User: The target is ClpS, the ATP-dependent Clp protease adapter protein: MGDSQSDEPEGDIAVQTAPPELKRPPLYAVVLLNDDYTPMDFVIEILQQYFALNLDQATQVMLTVHYEGKGVAGVYPRDIAETKANQVNNYARSQGHPLLCQIEPKD
The starting binder is an antibody Fv: VH: EVQLVESGGGLVQPGRSLRLSCTASGFTFSKYWMDWVRQAPGKGLEWVAEIMPKLLTYHTEYAESVKGRFTISRDDSKSIVYLQMNSLRTEDTALYYCTRTDIGGKINKGSDGMDVWGKGTTVTVSS VL: DIQMTQSPSSVSASVGDRVTITCRASQSVKDFLNWYQQKPGKAPKLLIYKVSTLHSGVPSRFSGSGSGTDFTLTISSLQPEDFASYFCQQKSPSQWTFGGGTKVEME

Computed backbone of the complex, before any changes:
């Protein structure tokens, strides 16, 4: 009495031929955190250079960091978000500022 | 002495324009946020407009009730802040105050309070 | 936009009374909550900034407290010069919002 994989339902996997339900990659917010020492104009510079925000947008995010404790600079797939956070942190440290950039799951 | 002095108020008809001025003295004007706040007779305080210092690129914000009609500007060389008020309505009738705020220059510093106020200038919009 | 609801709208009190004024924000706010005093015919004066810090020259009978959405101004022992209107105020990244005011008047 042989064992057989074909004892399962239907030989073809019809479910396998249907397109899988599309899943978007998890998105991550790149956030800047408040501190007592980083200059406001440096934060605006970071937002323009690394997140392509215009001056009004960058100013608004900086003010959100100031008034709310953190601000979202952009939303990206994980690898891009991590790269941007690392670039910002490295640049801030090279300029002598403690500005902290982190990623958070969007949801 | 730290001082703000408003001028340019008056009686105007609806749909007309006025320009308010606020002359500052006794402090480093170019480092402060400047705002206009108004108070209708017998009513509370209503923020109108704000202009940030050069460090923050003279960024401006407006109350929704005045957006598109009013324009705030400043001249740091003369230590004056202006409010250009166009398309005036009867509900714009108020005493208009000029105020300053010290935010500092770091992302978590400054008092963030309107620590000096002028005496105000009266705007009456009436047919 | 954040709404600031201030209560009571008026209070009758006597010299020596403890007076408490409440301010509620429609959304959680950080510590950018200020209090102002306005006497009739005069411009407002800053009393308290950042919830609980007394502005220079403000008597110690004034105190502020609160967090999140609920904030309180307290006058521990009312003096004759304290009969006035009081306003709370918060700052968001894009606007200032005042409470509706509380008139403290002599009983």
């Amino acid at each position: 009495m042989g064992d057989s994989q074909s004892d399962e339902p239907e030989g073809d996997i019809a479910v396998q031929t249907a397109p899988p339900e599309l899943k978007r990659p998890p998105l991550y917010a790149v956030v800047l955190l408040n501190d007592d020492y980083t200059p406001m104009d440096f934060v605006i510079e970071i937002l323009q250079q690394y997140f392509a925000l215009n001056l009004d947008q960058a100013t608004q995010v900086m003010l959100t960091v100031h008034y709310e404790g953190k601000g979202v600079a952009g939303v990206y797939p994980r690898d891009i978000a991590e790269t941007k956070a690392n670039q910002v942190n490295n640049y801030a440290r090279s300029q002598g500022h403690p500005l902290l950039c982190q990623i958070e799951p969007k949801d | 002495e730290v001082q703000l002095v408003e001028s340019g108020g008056g009686l105007v008809q609806p749909g007309r324009s006025l320009r308010l001025s606020c002359t500052a003295s006794g402090f480093t004007f170019s480092k402060y946020w400047m705002d206009w706040v108004r108070q209708a007779p017998g009513k509370g305080l209503e923020w109108v407009a704000e202009i940030m210092p050069k460090l923050l690129t003279y960024h401006t914000e407006y109350a929704e009730s005045v957006k598109g009609r009013f324009t705030i500007s400043r001249d740091d060389s003369k230590s004056i802040v202006y409010l250009q008020m166009n398309s005036l309505r009867t509900e714009d009738t108020a005493l208009y105050y000029c105020t300053r705020t010290d935010i500092g220059g770091k992302i978590n510093k400054g008092s963030d309070g309107m620590d000096v106020w002028g005496k105000g200038t009266t705007v009456t919009v009436s047919s | 936009d954040i709404q600031m609801t201030q209560s009571p709208s008026s209070v009758s009190a006597s010299v020596g009374d403890r007076v408490t004024i409440t301010c509620r924000a429609s959304q959680s706010v950080k510590d950018f909550l200020n209090w102002y005093q306005q006497k009739p015919g005069k411009a407002p004066k800053l009393l308290i900034y950042k919830v609980s810090t007394l502005h220079s020259g403000v008597p110690s009978r004034f105190s502020g407290s609160g967090s999140g959405t609920d904030f309180t101004l307290t006058i521990s022992s009312l003096q004759p010069e304290d009969f006035a209107s009081y306003f709370c105020q918060q700052k968001s990244p894009s606007q200032w919002t005042f409470g509706g005011g509380t008139k403290v008047e002599m009983e």
Where does it sit?

Advisor: Every structure and binding outcome here is a prediction, with no experimental measurement behind it. Numbering runs sequentially along each chain, and binder residues are marked heavy or light.

CDR-H3 lies along the target loop from Asn34 to Pro39. Heavy Ile107 hydrogen-bonds to the backbone of target Thr38 and reaches the helical residues Val43, Met62 and Val65. CDR-H2 rests on the target's helices, including Met40 and Leu63, while the light chain gathers around target Tyr67.

User: Should heavy I103M + light K30R + light F32H be avoided?

Advisor: Not necessarily; it's predicted to be neutral. Both new light residues hydrogen-bond to the backbone of target Tyr67, but light His32 gives up packing on target His66, and heavy Met103 only grazes target Met40. Gains and losses may cancel. The start remains the reference, meaning the best design so far.

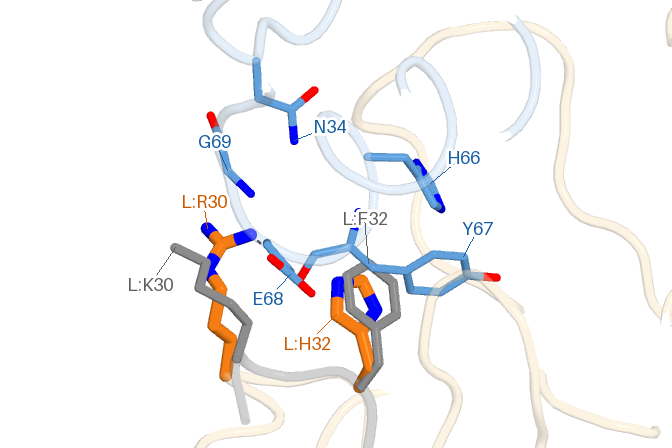
Light K30R + light F32H near target His66, Tyr67 and Glu68, with old side chains gray, new ones orange and target residues blue. In every panel, a dashed line is a polar contact in that particular model; only those that persist from model to model count as bonds in the text.

User: Judge the heavy K106R + light V51I + light P93L variant: does binding drop?

Advisor: No, predicted binding holds steady. Heavy Arg106 adds a hydrogen bond to the backbone of target Tyr37 and spreads onto Thr38 and Pro39. However, light Leu93 loses target Thr64, and CDR-H2 sheds some packing. Light position 51 has no stable contact either way. The reference stays.

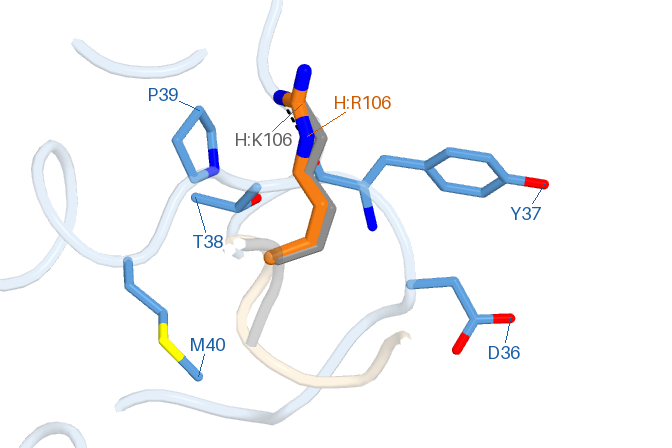
Heavy K106R beside target Tyr37, Thr38 and Pro39.

User: Would heavy I107F + light K30R + light K91R outcompete the reference?

Advisor: Yes, plausibly it would, by a large predicted margin. Heavy Phe107 keeps the backbone bond to target Thr38 and adds packing against Met40 and His66. Light Arg30 loses packing on target Tyr67, which light Arg91 retains. The aromatic ring probably fills this largely hydrophobic pocket better than isoleucine, though no swap is isolated. All three carry forward into the new reference.

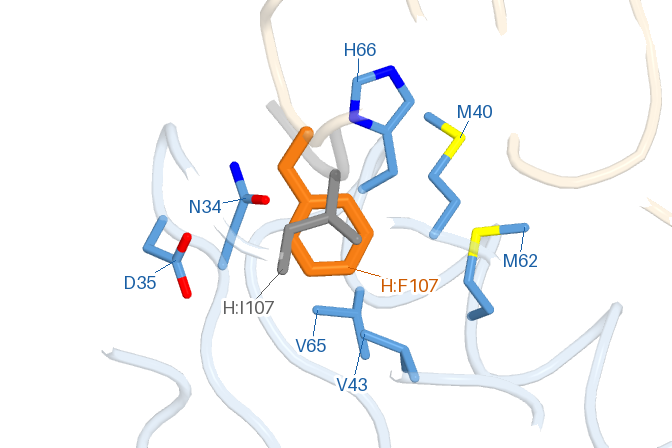
Heavy I107F among target Met40, Val43, Met62, Val65 and His66.

User: Does heavy K106I + heavy F107M + heavy N108S outperform the reference?

Advisor: No, it's predicted to underperform. Heavy Met107 still occupies the pocket, but a flexible chain may fit less snugly than a ring. Heavy Ser108 also loses asparagine's hydrogen bond to target Asp36, and heavy Ile106 trades target Thr38 for Pro39, so the cause may be shared.

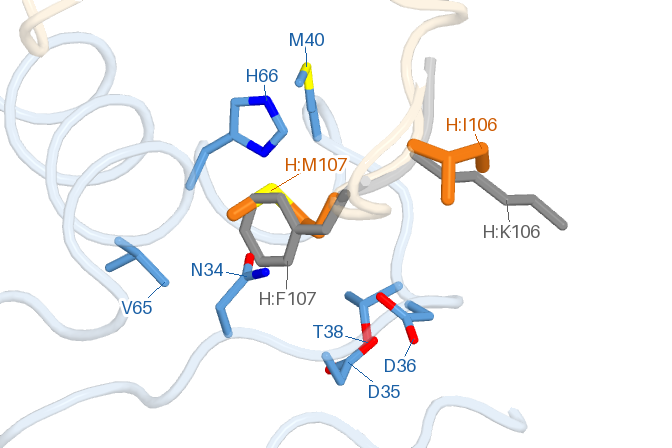
Heavy F107M + heavy K106I near target Thr38, Met40 and His66.

User: Tell me what heavy G105R + heavy K106R + heavy D112E does to affinity.

Advisor: It raises predicted affinity, and this variant becomes the reference. Heavy Arg105 keeps glycine's backbone bond to target Met40 while adding packing on Pro39 and a salt bridge to Asp41. Heavy Arg106 bonds to the backbone of target Tyr37, and heavy Glu112 bonds to target Tyr67 as well as His66. Longer reach and complementary charge plausibly help together.

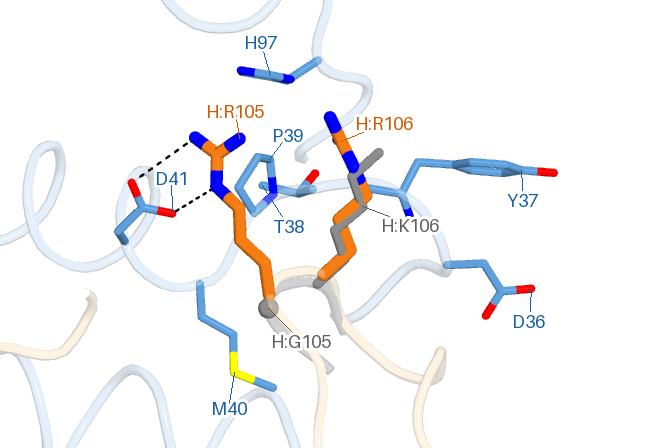
Heavy K106R + heavy G105R along target Tyr37, Pro39 and Asp41.

User: Should heavy H59Q + heavy R105H + heavy F107H be avoided?

Advisor: Yes, predicted binding drops sharply. Heavy His107 leaves the pocket, making only a backbone bond to target Asp36, and heavy His105 has no lasting contact, so the salt bridge goes. Heavy Gln59 gains a hydrogen bond to target Thr59, evidently too little to compensate. Histidine may be too polar for a pocket lined with methionine and valine.

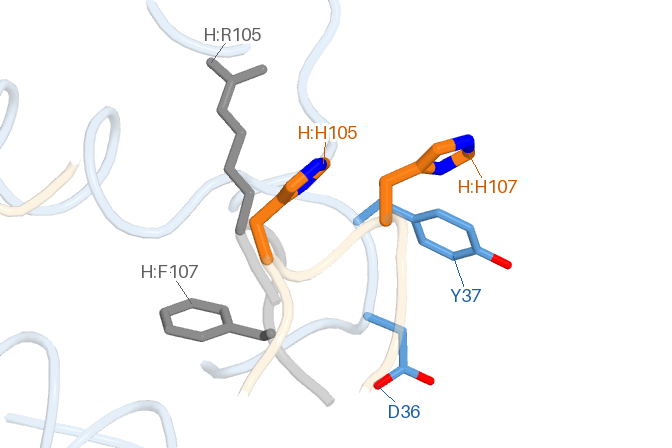
Heavy F107H + heavy R105H near target Asp36 and Tyr37, with the old binder overlaid on the new pose.

User: Judge heavy L55A + heavy H59K + heavy F107H: does binding drop?

Advisor: Yes, it drops steeply in the prediction. Heavy His107 is again out of the pocket, and heavy Arg105 loses its backbone bond to target Met40. Heavy Ala55 scarcely reaches target Asp41, where leucine packs, while heavy Lys59 stays on target Thr59. The recurring histidine is the likeliest culprit.

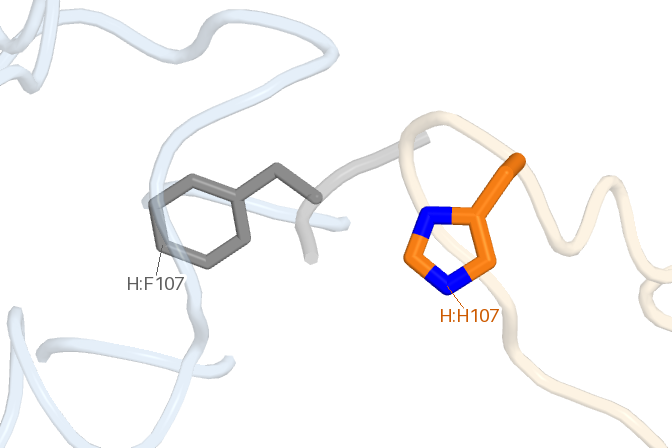
Heavy F107H, with the old binder overlaid on the new pose and no target residue near enough to draw.

User: Would heavy T57V + heavy F107M + light R30K outcompete the reference?

Advisor: No, it would be expected to lose. Heavy Val57 rests on target Leu55 just as threonine does. Heavy Met107 keeps most pocket contacts but misses target Asn34, and light Lys30 loses a hydrogen bond to the backbone of target His66. Methionine again looks like an imperfect substitute for the ring, though the lysine may contribute.

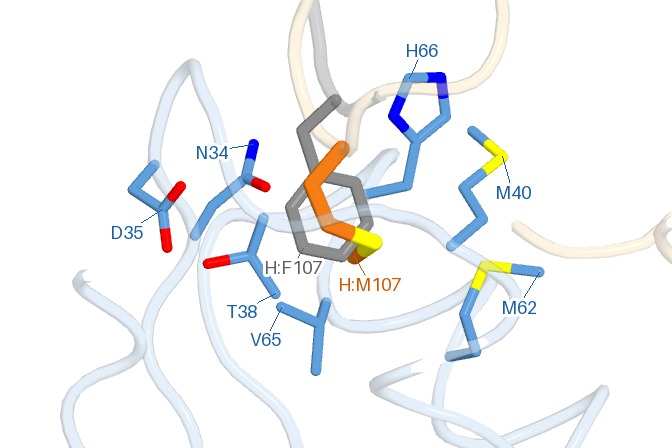
Heavy F107M among target Thr38, Met40, Met62 and Val65.

User: Does heavy L56Y + light F32Q + light R91Y outperform the reference?

Advisor: No, its predicted binding is far weaker. In the reference, heavy Leu56 lies against target Met40, Asp41 and Met62, while light Phe32 and light Arg91 meet target Tyr67. The variant cannot be placed reliably, so its contacts cannot tell us which swap is responsible.

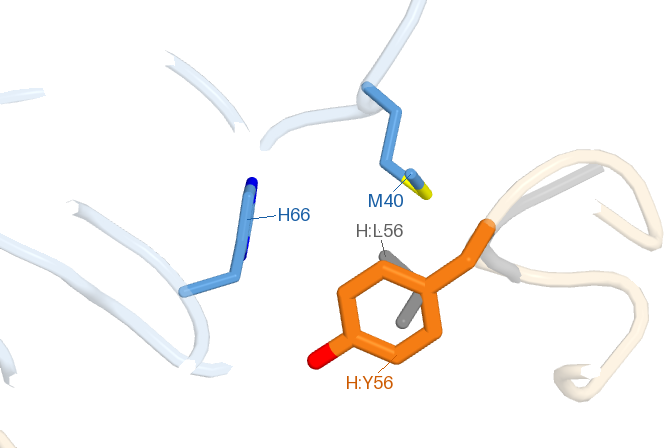
Heavy L56Y near target Met40 and His66, with the old binder overlaid on the new pose.

User: Tell me what light W96R does to affinity.

Advisor: It raises predicted affinity slightly, and it joins the reference. The tryptophan has no consistent target contact, and the arginine only brushes target Tyr67. The benefit may be indirect: heavy Glu112 now packs against that tyrosine, light Arg30 bonds to its backbone, and heavy Trp33 reaches target Met40.

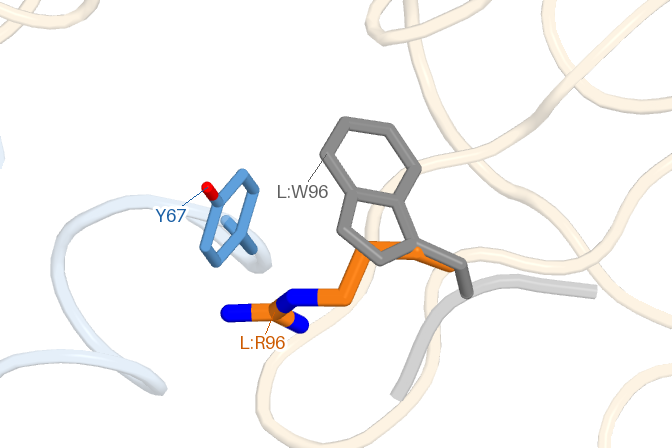
Light W96R beside target Tyr67.

User: Should heavy R106I be avoided?

Advisor: Not necessarily; the prediction is neutral. Isoleucine gives up the backbone bond to target Tyr37 and the contact with Thr38, but still lies against Tyr37 and Pro39. That suggests packing is enough here and the hydrogen bond adds little. The reference keeps arginine.

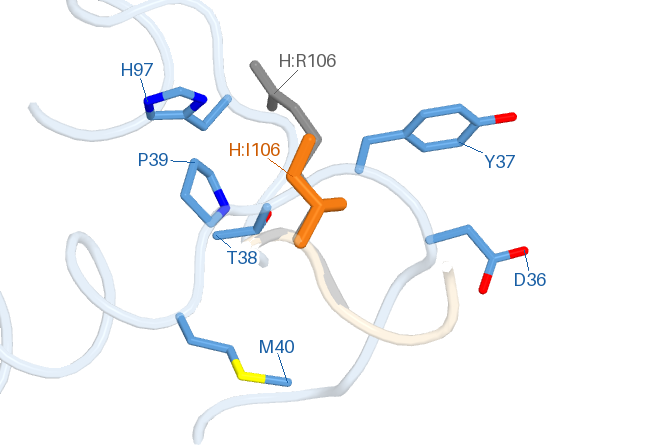
Heavy R106I beside target Tyr37, Thr38 and Pro39.

User: Judge heavy K109F + light F32I + light P93L: does binding drop?

Advisor: Yes, modelled binding falls a long way, and the binder shifts position. Light Ile32 loses phenylalanine's hold on target His66 and Tyr67. Light Leu93 merely skims target Tyr67, whereas proline covers Leu63, Thr64, Tyr67 and Glu68. Heavy Phe109 settles on target Met40 and His66, away from the loop that lysine grazes. Weakening the light chain's fit while adding a hydrophobic group elsewhere may encourage the shift.

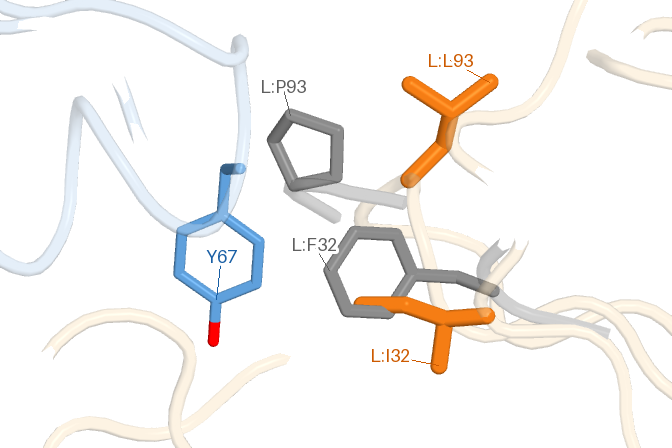
Light P93L + light F32I near target Tyr67, with the old binder overlaid on the new pose.

User: Would heavy T57Y + heavy K109W + light P93H outcompete the reference?

Advisor: No, it's predicted to lose by a wide margin. Bulky rings replace heavy Thr57 on target Leu55, heavy Lys109 near target Asp36, and light Pro93 against the target helix. Crowding is conceivable, but no dependable bound arrangement emerges to confirm it.

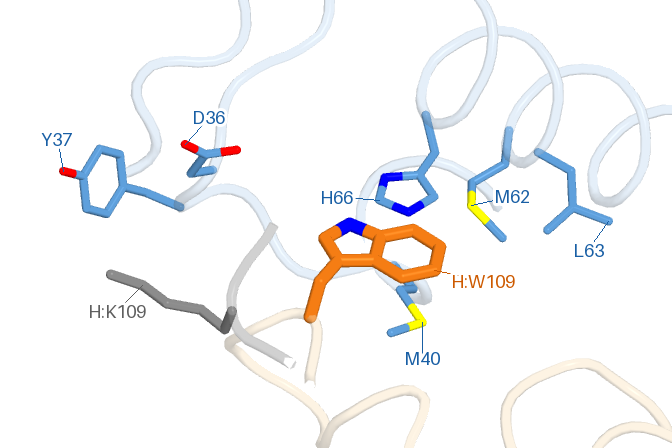
Heavy K109W with target Asp36, Tyr37, Met40 and His66.

User: Does heavy R105G + heavy K109R + heavy E112D outperform the reference?

Advisor: No, it underperforms in the prediction. Heavy Gly105 retains the backbone bond to target Met40 but loses the Asp41 salt bridge and Pro39 packing. Heavy Asp112 keeps its hydrogen bonds yet stops packing against target Tyr67. These losses seem to outweigh heavy Arg109's new bond to the backbone of target Asp36.

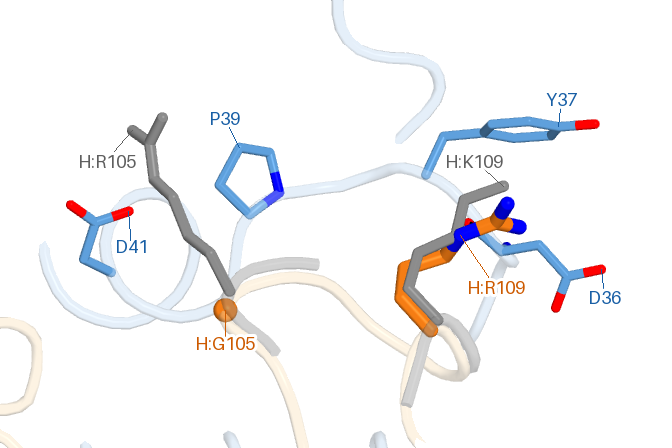
Heavy R105G + heavy K109R near target Asp36, Pro39 and Asp41.

User: Tell me what heavy F107I + heavy N108G + heavy E112D does to affinity.

Advisor: It greatly lowers predicted affinity. Heavy Ile107 falls short of target Val65 and His66. Heavy Gly108 exchanges bonds to target Asp35 and Asp36 for backbone bonds with Asn34 and His66, and heavy Asp112 loses its bond to that histidine. Heavy Arg105 also loses its salt bridge, suggesting that these loop residues help position one another.

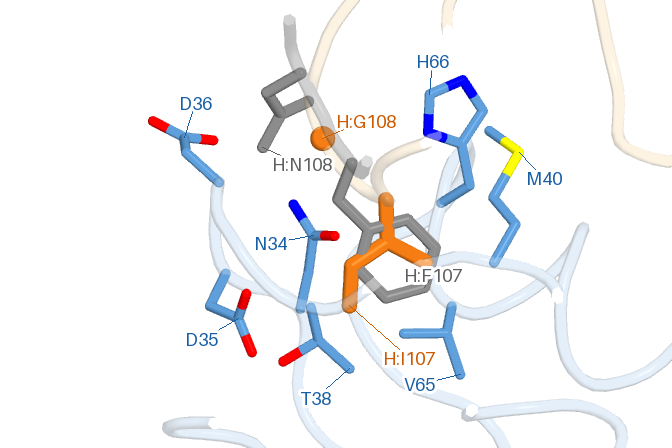
Heavy F107I + heavy N108G among target Asn34, Asp36, Val65 and His66.

User: Should heavy E112Q + light R91F + light S92V be avoided?

Advisor: Yes, computed binding drops severely. In the reference, heavy Glu112 and light Arg91 both hydrogen-bond to target Tyr67, with light Ser92 at its edge. Removing charge and polarity here may undo that network, but the variant's placement is too uncertain to say.

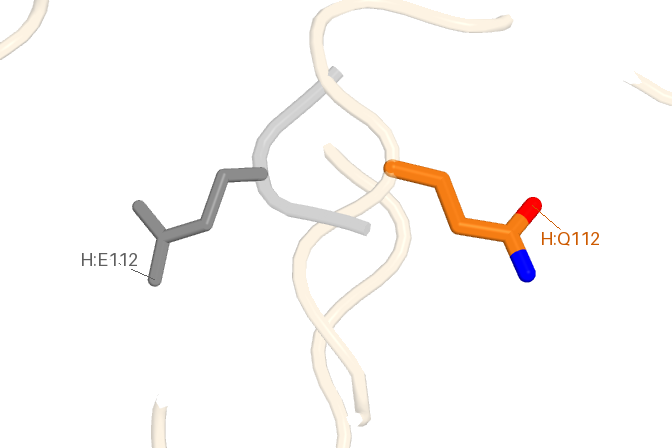
Heavy E112Q, with the old binder overlaid on the new pose and no target residue within drawing range.

User: Judge heavy L55V + heavy R105F + heavy N108S: does binding drop?

Advisor: Yes, it's predicted to drop. Heavy Val55 still meets target Asp41. Heavy Phe105 keeps the backbone bond to target Met40 but cannot form the salt bridge, and heavy Ser108 loses the bonds to target Asp35 and Asp36. Losing these polar contacts probably costs more than a new salt bridge from heavy Lys109 to target Asp36 returns.

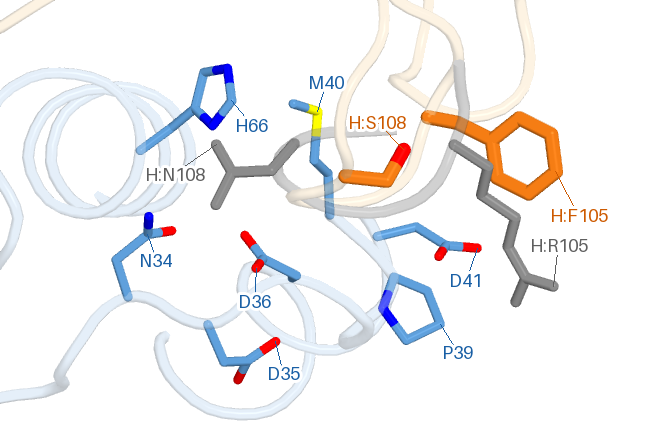
Heavy R105F + heavy N108S near target Asp35, Asp36, Met40 and Asp41.

User: Would light F32M outcompete the reference?

Advisor: No, it would be expected to lose narrowly. Methionine stays against target Tyr67 but loses His66, and heavy Trp33 slips off target Met40. With just one swap involved, this suggests a small advantage for a flat ring spanning the histidine and tyrosine.

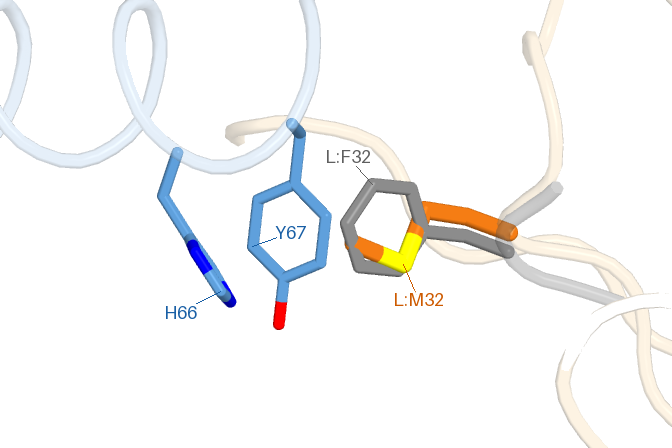
Light F32M beside target His66 and Tyr67.

User: Which design is best overall?

Advisor: The one carrying heavy G105R + heavy K106R + heavy I107F + heavy D112E + light K30R + light K91R + light W96R. It is predicted to bind far better than the start, with a confidently modelled interface.

Its sequence is: VH: EVQLVESGGGLVQPGRSLRLSCTASGFTFSKYWMDWVRQAPGKGLEWVAEIMPKLLTYHTEYAESVKGRFTISRDDSKSIVYLQMNSLRTEDTALYYCTRTDIGRRFNKGSEGMDVWGKGTTVTVSS VL: DIQMTQSPSSVSASVGDRVTITCRASQSVRDFLNWYQQKPGKAPKLLIYKVSTLHSGVPSRFSGSGSGTDFTLTISSLQPEDFASYFCQQRSPSQRTFGGGTKVEME

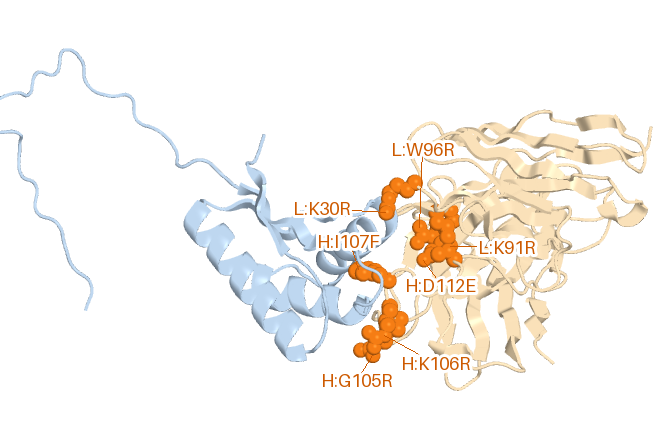
The whole final complex, with the target pale blue, the binder pale orange and side chains that differ from the start as orange spheres.

User: What does this target want from a binder?

Advisor: The predictions favor phenylalanine at heavy 107, filling the pocket of target Met40, Val43, Met62, Val65 and His66 while CDR-H3 pairs with the target backbone. Around it, they favor arginine at heavy 105 for target Asp41 and asparagine at heavy 108 for target Asp35 and Asp36. Heavy 106 accepts either arginine or isoleucine against target Tyr37.

Near target His66 and Tyr67, they favor glutamate at heavy 112 and arginine at light 91 for hydrogen bonding, with proline at light 93 for packing. Most of these preferences are inferred from combined swaps, whereas single swaps support the slight advantages of phenylalanine at light 32 and arginine at light 96.

They argue against histidine or nonaromatic replacements at heavy 107, against giving up the salt bridge at heavy 105, and against combinations that put a bulky ring at heavy 109 or strip the charged and closely packed side chains from around target Tyr67.